# Varying an antibody against Cofilin-1B

The starting design is an antibody Fv that sits across a helix and the neighbouring strands of Cofilin-1B from Dictyostelium discoideum. Every structure and change in binding described here is predicted, not measured.

Target: MSSGIALAPNCVSTFNDLKLGRKYGGIIYRISDDSKEIIVDSTLPAGCSFDEFTKCLPENECRYVVLDYQYKEEGAQKSKICFVAWCPDTANIKKKMMATSSKDSLRKACVGIQVEIQGTDASEVKDSCFYEKCTKI

Starting design: VH: QVQLVQSGAEVKKPGASVKVSCKASGYSIDIDFAHWVRQAPGQGLEWMGYIIPFLGIAKYNEKFRGKATMTSDTSASTAYMELSSLRSDDTAVYYCARQEVLGDHLDYWGQGTTVTVSS VL: DIVMTQSPSTLSASVGDRVTITCKASQDIFSKLAWYQQKPGKAPKLLISDADTLQSGVPSRFSGSGSGTEFTLTISSLQPDDFATYFCQQGLDHPWTFGQGTKLEIK

Here is the predicted structure of the unmutated complex.
């Protein structure tokens, strides 16, 4: 098994549709079942709620997420593109290791990520966690 | 408590090879990235790569691809790094170090193995 | 590769001084920065991860701050045990890279 998992052809184009085209509110990526590629698993609609995002996070499987996070700061509407590495405690350990070792290839290809969040349970991917990271910078 | 114990110092001639071992001990050994970092005399630290013993997968700094080979023996809780075609500029201290599965830093380090290459 | 540049290269200070070491990254690394202490003949020891998270067992006089491209390590009141070489390391992208080191010497 190679440490260099490839990106499926549409990983970058789907990201650009979110970033430049504002077509999506989020993108769910996963490692393919054969462990050879990072693939687009699903997308979230533009304007999706935070709750819609969290419902896409499986309890026992790893995912990468690009989220166009919307928030208000001092009365102003703002947004930041967040990269989420979802590796729940209950996920298979080999899958967690594969996700960790492959993360940088996807993040590097997604030019314009502003915040990175690591999540292992629901408490680490709450709206407040994103808000704190987005306003701390 | 994780403890990393490395094999002893080596003196080699140019063109030889050397295999450095790094034995992990403690009940928390089970799922780590084992990294190798070198430090030439009077110099800073240089990342060489890692192996994931549980998967048998290695990732190399391209500078060391073909020079270094990283392997492991999970039954012995030991990681190895072999350096081939040694040259005098391979003289350095070689450290093994651990990354936790979700970490991005090296929390435990071996004591280092000095490899001296001289003719 | 992400280049990590430390300043100063050498710093002379006295026991009790407040010292600051700076590390700059050639690109945004978010908070993916660690600090290590190395004494002569010894392996590096992790002090701080994720820019500002103190490793268990490290004295509270050590602190880290920064994000993006500029980071600092601060020792609030220098002790004799703190004279060593300090390295920063980015953990965002492979190859992981270290700063060239800052040698902290007794004045």
């Amino acid at each position: 098994m190679s440490s260099g998992i490839a990106l499926a052809p549409n990983c970058v184009s789907t990201f650009n549709d979110l970033k430049l085209g504002r077509k999506y509110g989020g993108i769910i990526y996963r490692i393919s079942d054969d462990s050879k590629e990072i693939i687009v698993d699903s997308t979230l609609p533009a304007g999706c709620s935070f709750d819609e995002f969290t419902k896409c996070l499986p309890e026992n499987e790893c995912r990468y997420v690009v989220l166009d996070y919307q928030y208000k700061e001092e009365g102003a509407q703002k947004s930041k593109i967040c990269f989420v590495a979802w590796c729940p405690d209950t996920a298979n350990i080999k899958k967690k290791m594969m996700a960790t070792s492959s993360k940088d290839s996807l993040r590097k290809a997604c030019v314009g990520i502003q915040v990175e969040i690591q999540g292992t349970d629901a408490s680490e991917v709450k709206d407040s966690c994103f808000y704190e990271k987005c306003t701390k910078i | 408590q994780v403890q990393l114990v490395q094999s002893g110092a080596e003196v080699k001639k140019p063109g030889a090879s050397v295999k450095v071992s790094c034995k992990a001990s403690g009940y928390s050994i089970d799922i780590d990235f084992a990294h190798w970092v070198r430090q030439a005399p009077g110099q800073g630290l240089e990342w060489m790569g890692y192996i994931i013993p549980f998967l048998g997968i290695a990732k190399y700094n391209e500078k060391f691809r073909g020079k270094a080979t990283m392997t492991s023996d999970t039954s012995a809780s030991t990681a190895y790094m072999e350096l081939s075609s040694l040259r005098s500029d391979d003289t350095a201290v070689y450290y093994c170090a651990r990354q936790e599965v979700l970490g991005d830093h090296l929390d435990y380090w071996g004591q280092g193995t000095t490899v001296t290459v001289s003719s | 590769d992400i280049v990590m540049t430390q300043s100063p290269s050498t710093l002379s200070a006295s026991v009790g001084d407040r010292v600051t070491i700076t590390c700059k990254a050639s690109q945004d690394i978010f908070s993916k920065l660690a600090w290590y202490q190395q004494k002569p003949g010894k392996a590096p020891k992790l002090l701080i991860s994720d820019a500002d998270t103190l490793q268990s067992g490290v004295p509270s006089r050590f602190s880290g701050s920064g994000s993006g491209t500029e980071f600092t390590l601060t020792i609030s009141s220098l002790q004799p045990d703190d004279f060593a070489t300090y390295f920063c390391q980015q953990g965002l992208d492979h190859p992981w890279t270290f700063g060239q080191g800052t040698k902290l010497e007794i004045k």

Numbering runs sequentially along each chain. Antibody residues are marked heavy or light, and all others belong to the target.

Heavy Phe33, Ile52, Phe54, Leu55 and Val101 gather around the target's helical Met97, while heavy Leu102 reaches Cys87 on a strand. The light chain is more polar: its Lys32, Asp52 and Asp93 form salt bridges with target Glu116, Lys136 and Arg107, respectively.

## Round 1

Q: Do heavy I57E and heavy L102M improve the fit to the target?

A: No, predicted binding worsens, and the start remains the working design. Heavy Met102 keeps Cys87 and adds packing and a backbone hydrogen bond with Gln118. Heavy Glu57, however, only grazes Ser3, where isoleucine rests snugly. Adding a charge without a partner may outweigh the gains.

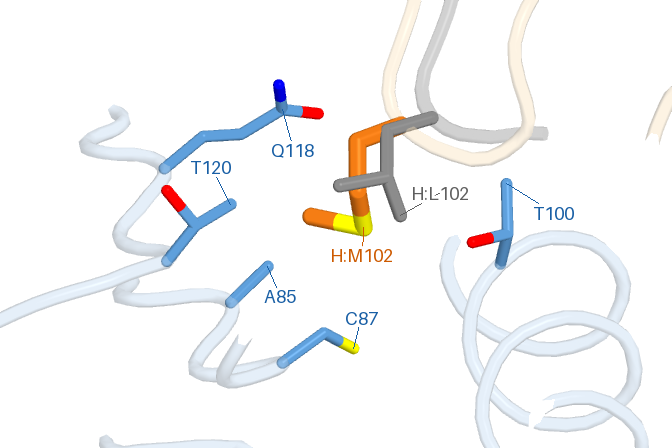
Heavy L102M is shown near Cys87 and Gln118, with the old side chain gray, the new one orange and target residues blue. Here and below, any dashes link polar atoms that lie close in one sampled model; the text goes by what most predictions agree on, which may be fewer bonds.

## Round 2

Q: Could you tell me whether heavy F33H with heavy F54W tends to improve or spoil binding?

A: The pair is predicted to spoil it badly and is dropped. Both phenylalanines lie against Met97, and heavy Phe33 also covers target Thr100 and Ser101. The variant cannot be placed reliably. Polar histidine or bulky tryptophan could upset this hydrophobic cluster.

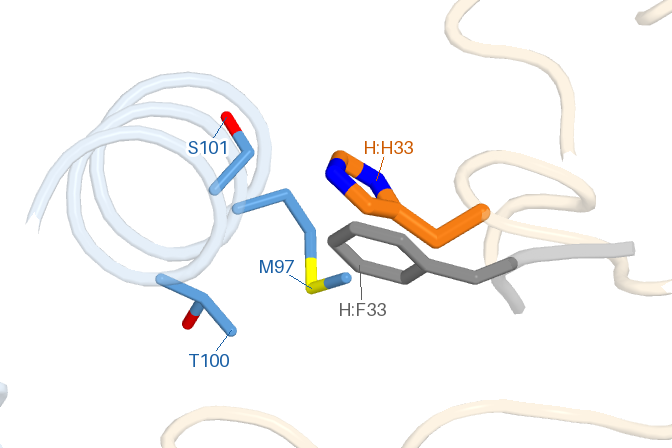
Heavy F33H is shown with Met97, Thr100 and Ser101.

## Round 3

Q: Are heavy I57E and light L92Y likely to hurt the interaction?

A: Yes, probably, though the prediction is uncertain, and neither is kept. Light Tyr92 preserves leucine's packing and backbone hydrogen bond with Arg107. Heavy Glu57 again loosens the contact with Ser3, and heavy Phe54 slips off Met97.

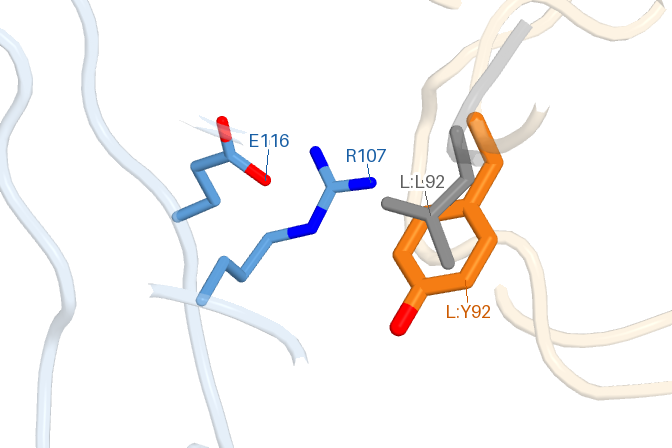
Light L92Y is shown with Arg107 and Glu116.

## Round 4

Q: True or false: compared with the working design, light L92Y alone changes binding very little.

A: True, as modelled, and the working design stays. The Arg107 contacts survive, as is reasonable when the hydrogen bond comes from the backbone. This points to heavy I57E as the likely liability in round 3. The salt bridge from heavy Lys59 to target Asp104 disappears in both rounds, so it does not explain their difference.

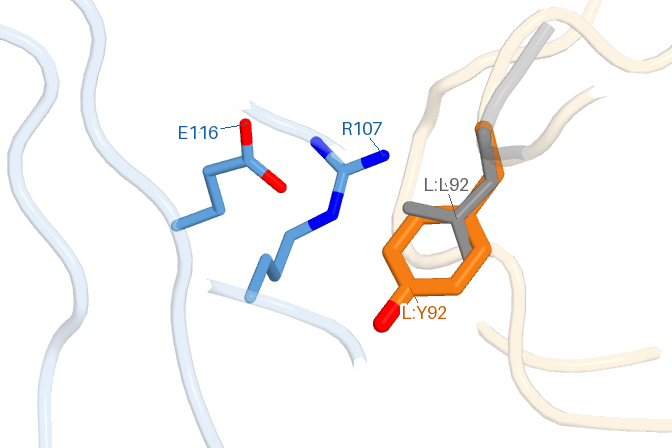
Light L92Y appears beside Arg107 and Glu116.

## Round 5

Q: Is the variant with heavy I57E and heavy V101F a tighter or a looser binder than the working design?

A: It is predicted to be far looser and is set aside. Heavy Val101 nestles against Ile93, Lys96 and Met97, with a backbone hydrogen bond to Thr100. Phenylalanine reaches Cys87 but loses Ile93 and that bond, while heavy Phe33, Ile52 and Phe54 all leave Met97. The ring may wedge the cluster away, although heavy Glu57, just brushing Gly4, could contribute.

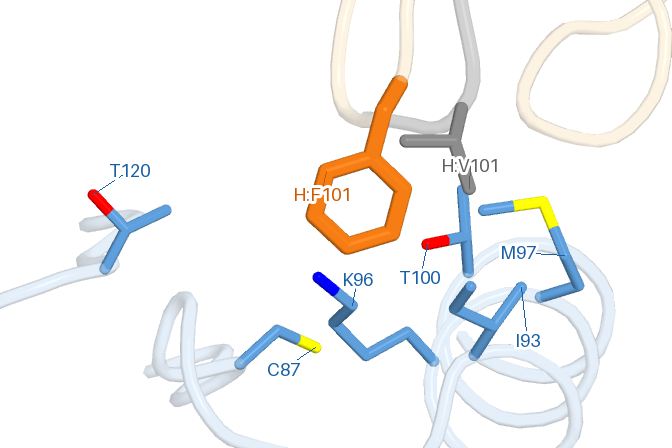
Heavy V101F is shown among Cys87, Ile93, Lys96, Met97 and Thr100.

## Round 6

Q: Do heavy F54I and light S31D improve complementarity at the interface?

A: Yes, computed binding improves, and both enter the working design. Light Ser31 scarcely reaches Lys133, whereas aspartate forms a salt bridge with it. Heavy Ile54 holds Ile93, Lys94 and Met97 with less bulk than phenylalanine, and the backbone bond to Thr100 passes from heavy Val101 to heavy Leu102. Either mutation, or both, may supply the benefit.

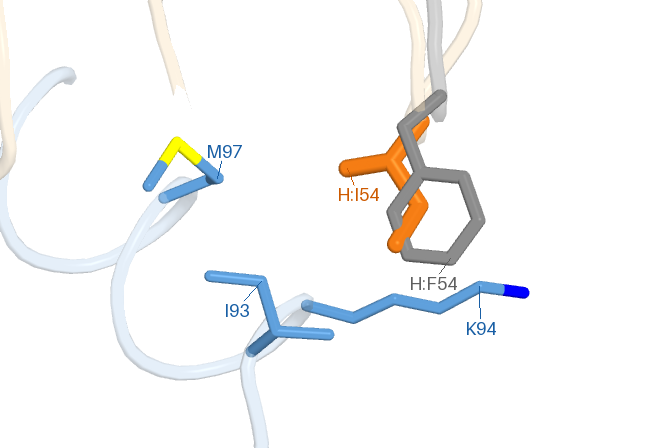
Heavy F54I is shown with Ile93, Lys94 and Met97.

## Round 7

Q: Would heavy I54V tend to improve binding or spoil it?

A: It seems to do neither in the prediction, so isoleucine stays. The shorter valine keeps Lys94 and Met97 but gives up Ile93. That contact may be dispensable, or offset by gains such as a salt bridge from light Asp31 to Lys136.

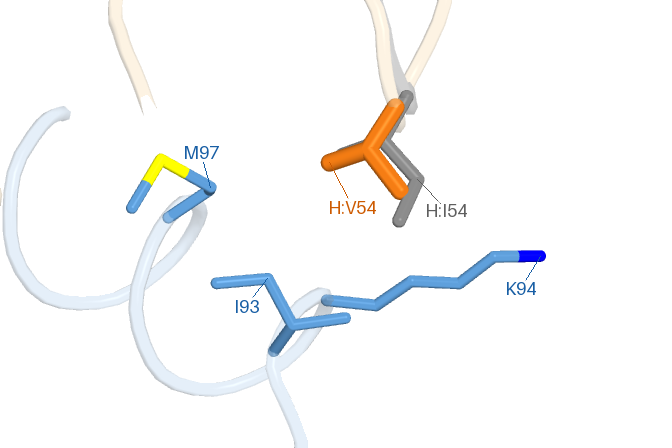
Heavy I54V appears beside Ile93, Lys94 and Met97.

## Round 8

Q: Could you let me know whether heavy E100G and heavy L102P are likely to hurt the interaction?

A: No, it is expected to stay about the same, and neither is adopted. Heavy Glu100 has only a marginal contact with target Thr100 to lose. Heavy Pro102 touches Gln118 and Thr120 but forfeits leucine's packing with Ala85 and Cys87. Proline has no amide hydrogen, and the backbone bonds to Thr100 and Gln118 also go. A new hydrogen bond from heavy Asp104 to Gln118 may compensate.

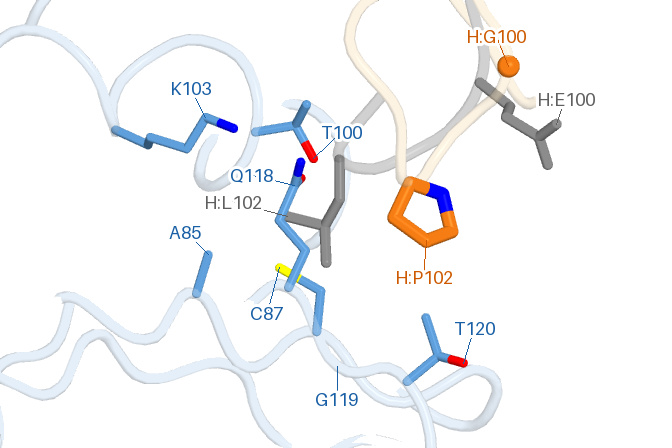
Heavy L102P and E100G are shown near target Cys87, Thr100, Gln118 and Thr120.

## Round 9

Q: True or false: heavy A58F with heavy L102A makes little difference to binding.

A: True, by prediction, and the working design is unchanged. Heavy Phe58 trades a backbone hydrogen bond with Met1 for packing against it. Heavy Ala102 merely skims Gln118 and Thr120, suggesting again that leucine's broader contact with the strands is not essential.

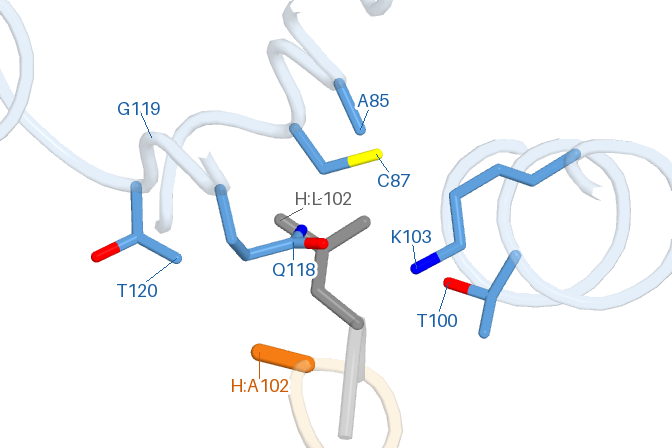
Heavy L102A is shown near Ala85, Cys87, Gln118 and Thr120.

## Round 10

Q: Do heavy I54F and heavy V101F give a tighter or a looser binder than the working design?

A: A much looser one is predicted, so both are dropped. The restored heavy Phe54 misses Met97. Heavy Phe101 touches the same residues as valine, but heavy Leu102 loses Cys87 and Thr100, and heavy Asp104 loses its salt bridge to target Lys103. As in round 5, the ring may displace other contacts.

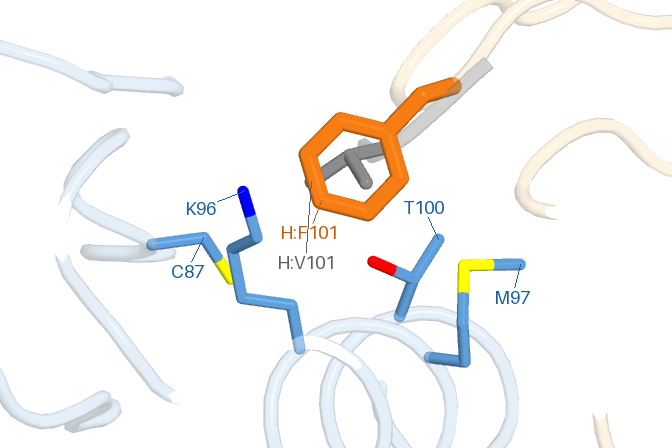
Heavy V101F appears with Cys87, Lys96, Met97 and Thr100.

## Round 11

Q: Do heavy V101I and light L92K make the surfaces more complementary?

A: No, modelled binding is essentially unchanged, and neither is carried forward. Heavy Ile101 keeps Lys96 and Met97 while losing Cys87, so a modest aliphatic enlargement seems tolerable. Light Lys92 stops packing against Arg107 but retains the backbone hydrogen bond.

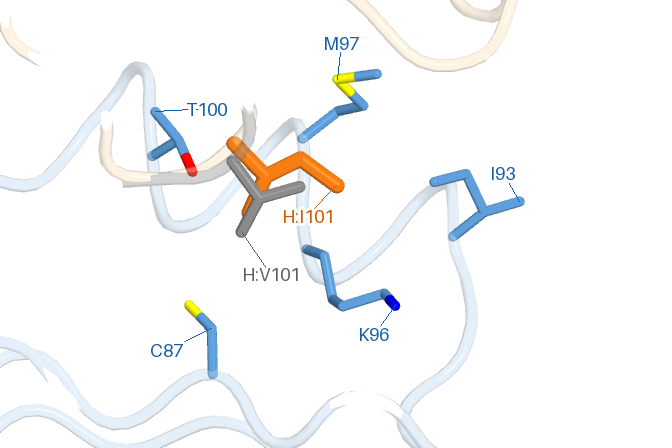
Heavy V101I is shown near Cys87, Lys96 and Met97.

## Round 12

Q: May I ask whether heavy G56D with light F30L tends to improve or spoil binding?

A: The pair is predicted to improve it and joins the working design. Heavy position 56 makes no lasting target contact as either glycine or aspartate. Light Leu30 keeps Gln114 but loses Ile113, and heavy Asp104 gains a hydrogen bond to Gln118. These small shifts do not clearly explain the gain.

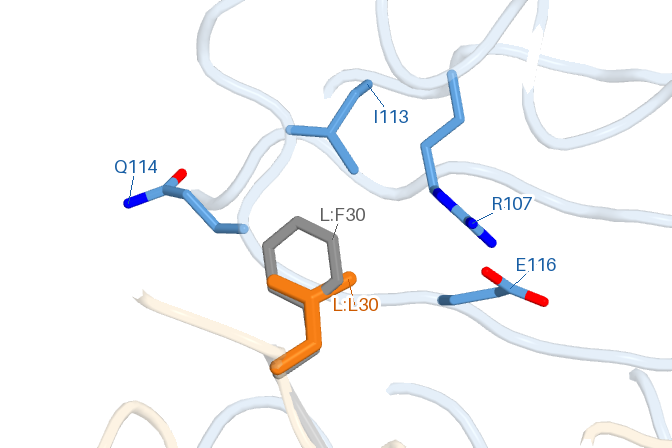
Light F30L is shown near Ile113 and Gln114.

## Round 13

Q: Would heavy D32A and light H94F be likely to harm the interaction?

A: No, the computed interaction stays about level, and the working design stands. Heavy position 32 only brushes Met97 either way. Light Phe94 cannot make histidine's hydrogen bond to target Asp104, which suggests that this bond adds little.

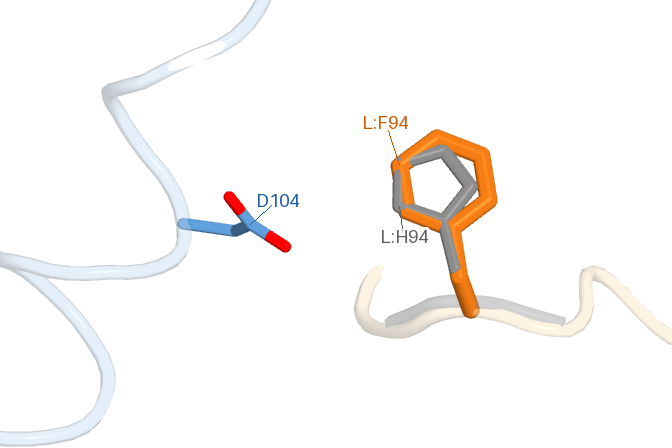
Light H94F is shown with target Asp104.

## Round 14

Q: True or false: heavy G103K leaves binding essentially where it is.

A: False, though narrowly: predicted binding improves slightly, and the mutation is kept. Glycine has no stable target contact, and lysine only just reaches Gln118, so the contacts offer little explanation.

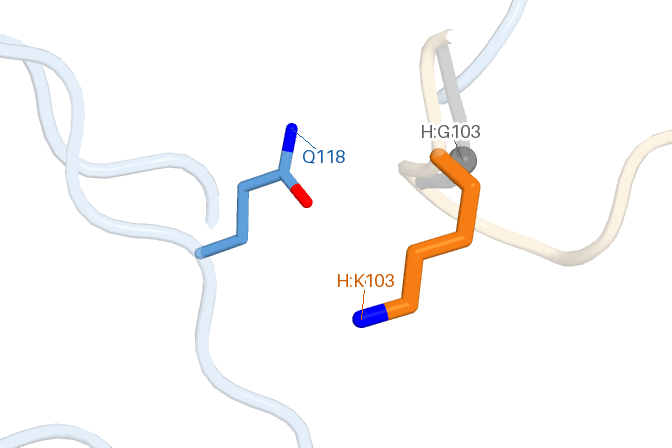
Heavy G103K is shown with Gln118.

## Round 15

Q: Relative to the working design, do heavy L55F and heavy V101E tighten or loosen binding?

A: They are predicted to loosen it and are not kept. Heavy Phe55 retains leucine's contacts with Lys94, Met97 and Met98. Heavy Glu101 gains a salt bridge to Lys96, but loses Cys87 and approaches the like-charged Asp89. Repulsion and the cost of burying a charge may outweigh the bridge, though the added ring could also matter.

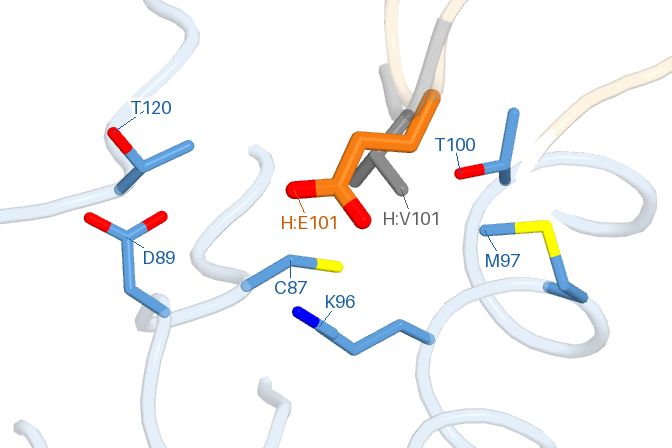
Heavy V101E is shown near Cys87, Asp89, Lys96 and Met97.

## The resulting design

The best design is that of round 14, carrying heavy F54I, G56D and G103K with light F30L and S31D. It is predicted to bind far better than the start, with a confidently modelled interface.

Final design: VH: QVQLVQSGAEVKKPGASVKVSCKASGYSIDIDFAHWVRQAPGQGLEWMGYIIPILDIAKYNEKFRGKATMTSDTSASTAYMELSSLRSDDTAVYYCARQEVLKDHLDYWGQGTTVTVSS VL: DIVMTQSPSTLSASVGDRVTITCKASQDILDKLAWYQQKPGKAPKLLISDADTLQSGVPSRFSGSGSGTEFTLTISSLQPDDFATYFCQQGLDHPWTFGQGTKLEIK

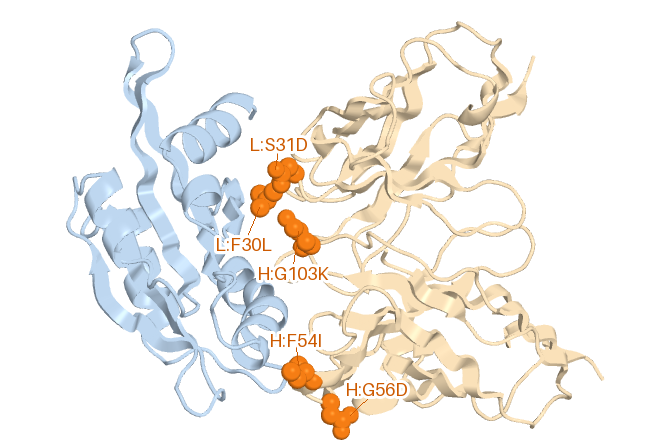
The final complex shows the target in pale blue, the binder in pale orange and side chains that differ from the start as orange spheres.

## What this target wants

The predictions favor a hydrophobic cluster around Met97, formed by heavy Phe33, Ile52 and Leu55 with compact isoleucine or valine at heavy 54 and 101. Around it, they favor matched charges: light Asp31 and Asp52 facing target Lys133 and Lys136, light Lys32 facing target Glu116, and heavy Asp104 facing target Lys103. Heavy 102 and light 92 appear forgiving, despite their contacts.

They disfavor glutamate at heavy 57, phenylalanine or glutamate at heavy 101, and histidine at heavy 33 combined with tryptophan at heavy 54. Each appears only alongside another mutation, so individual blame is inferred. Overall, the modelled preference is to keep extra bulk and charge out of the Met97 cluster.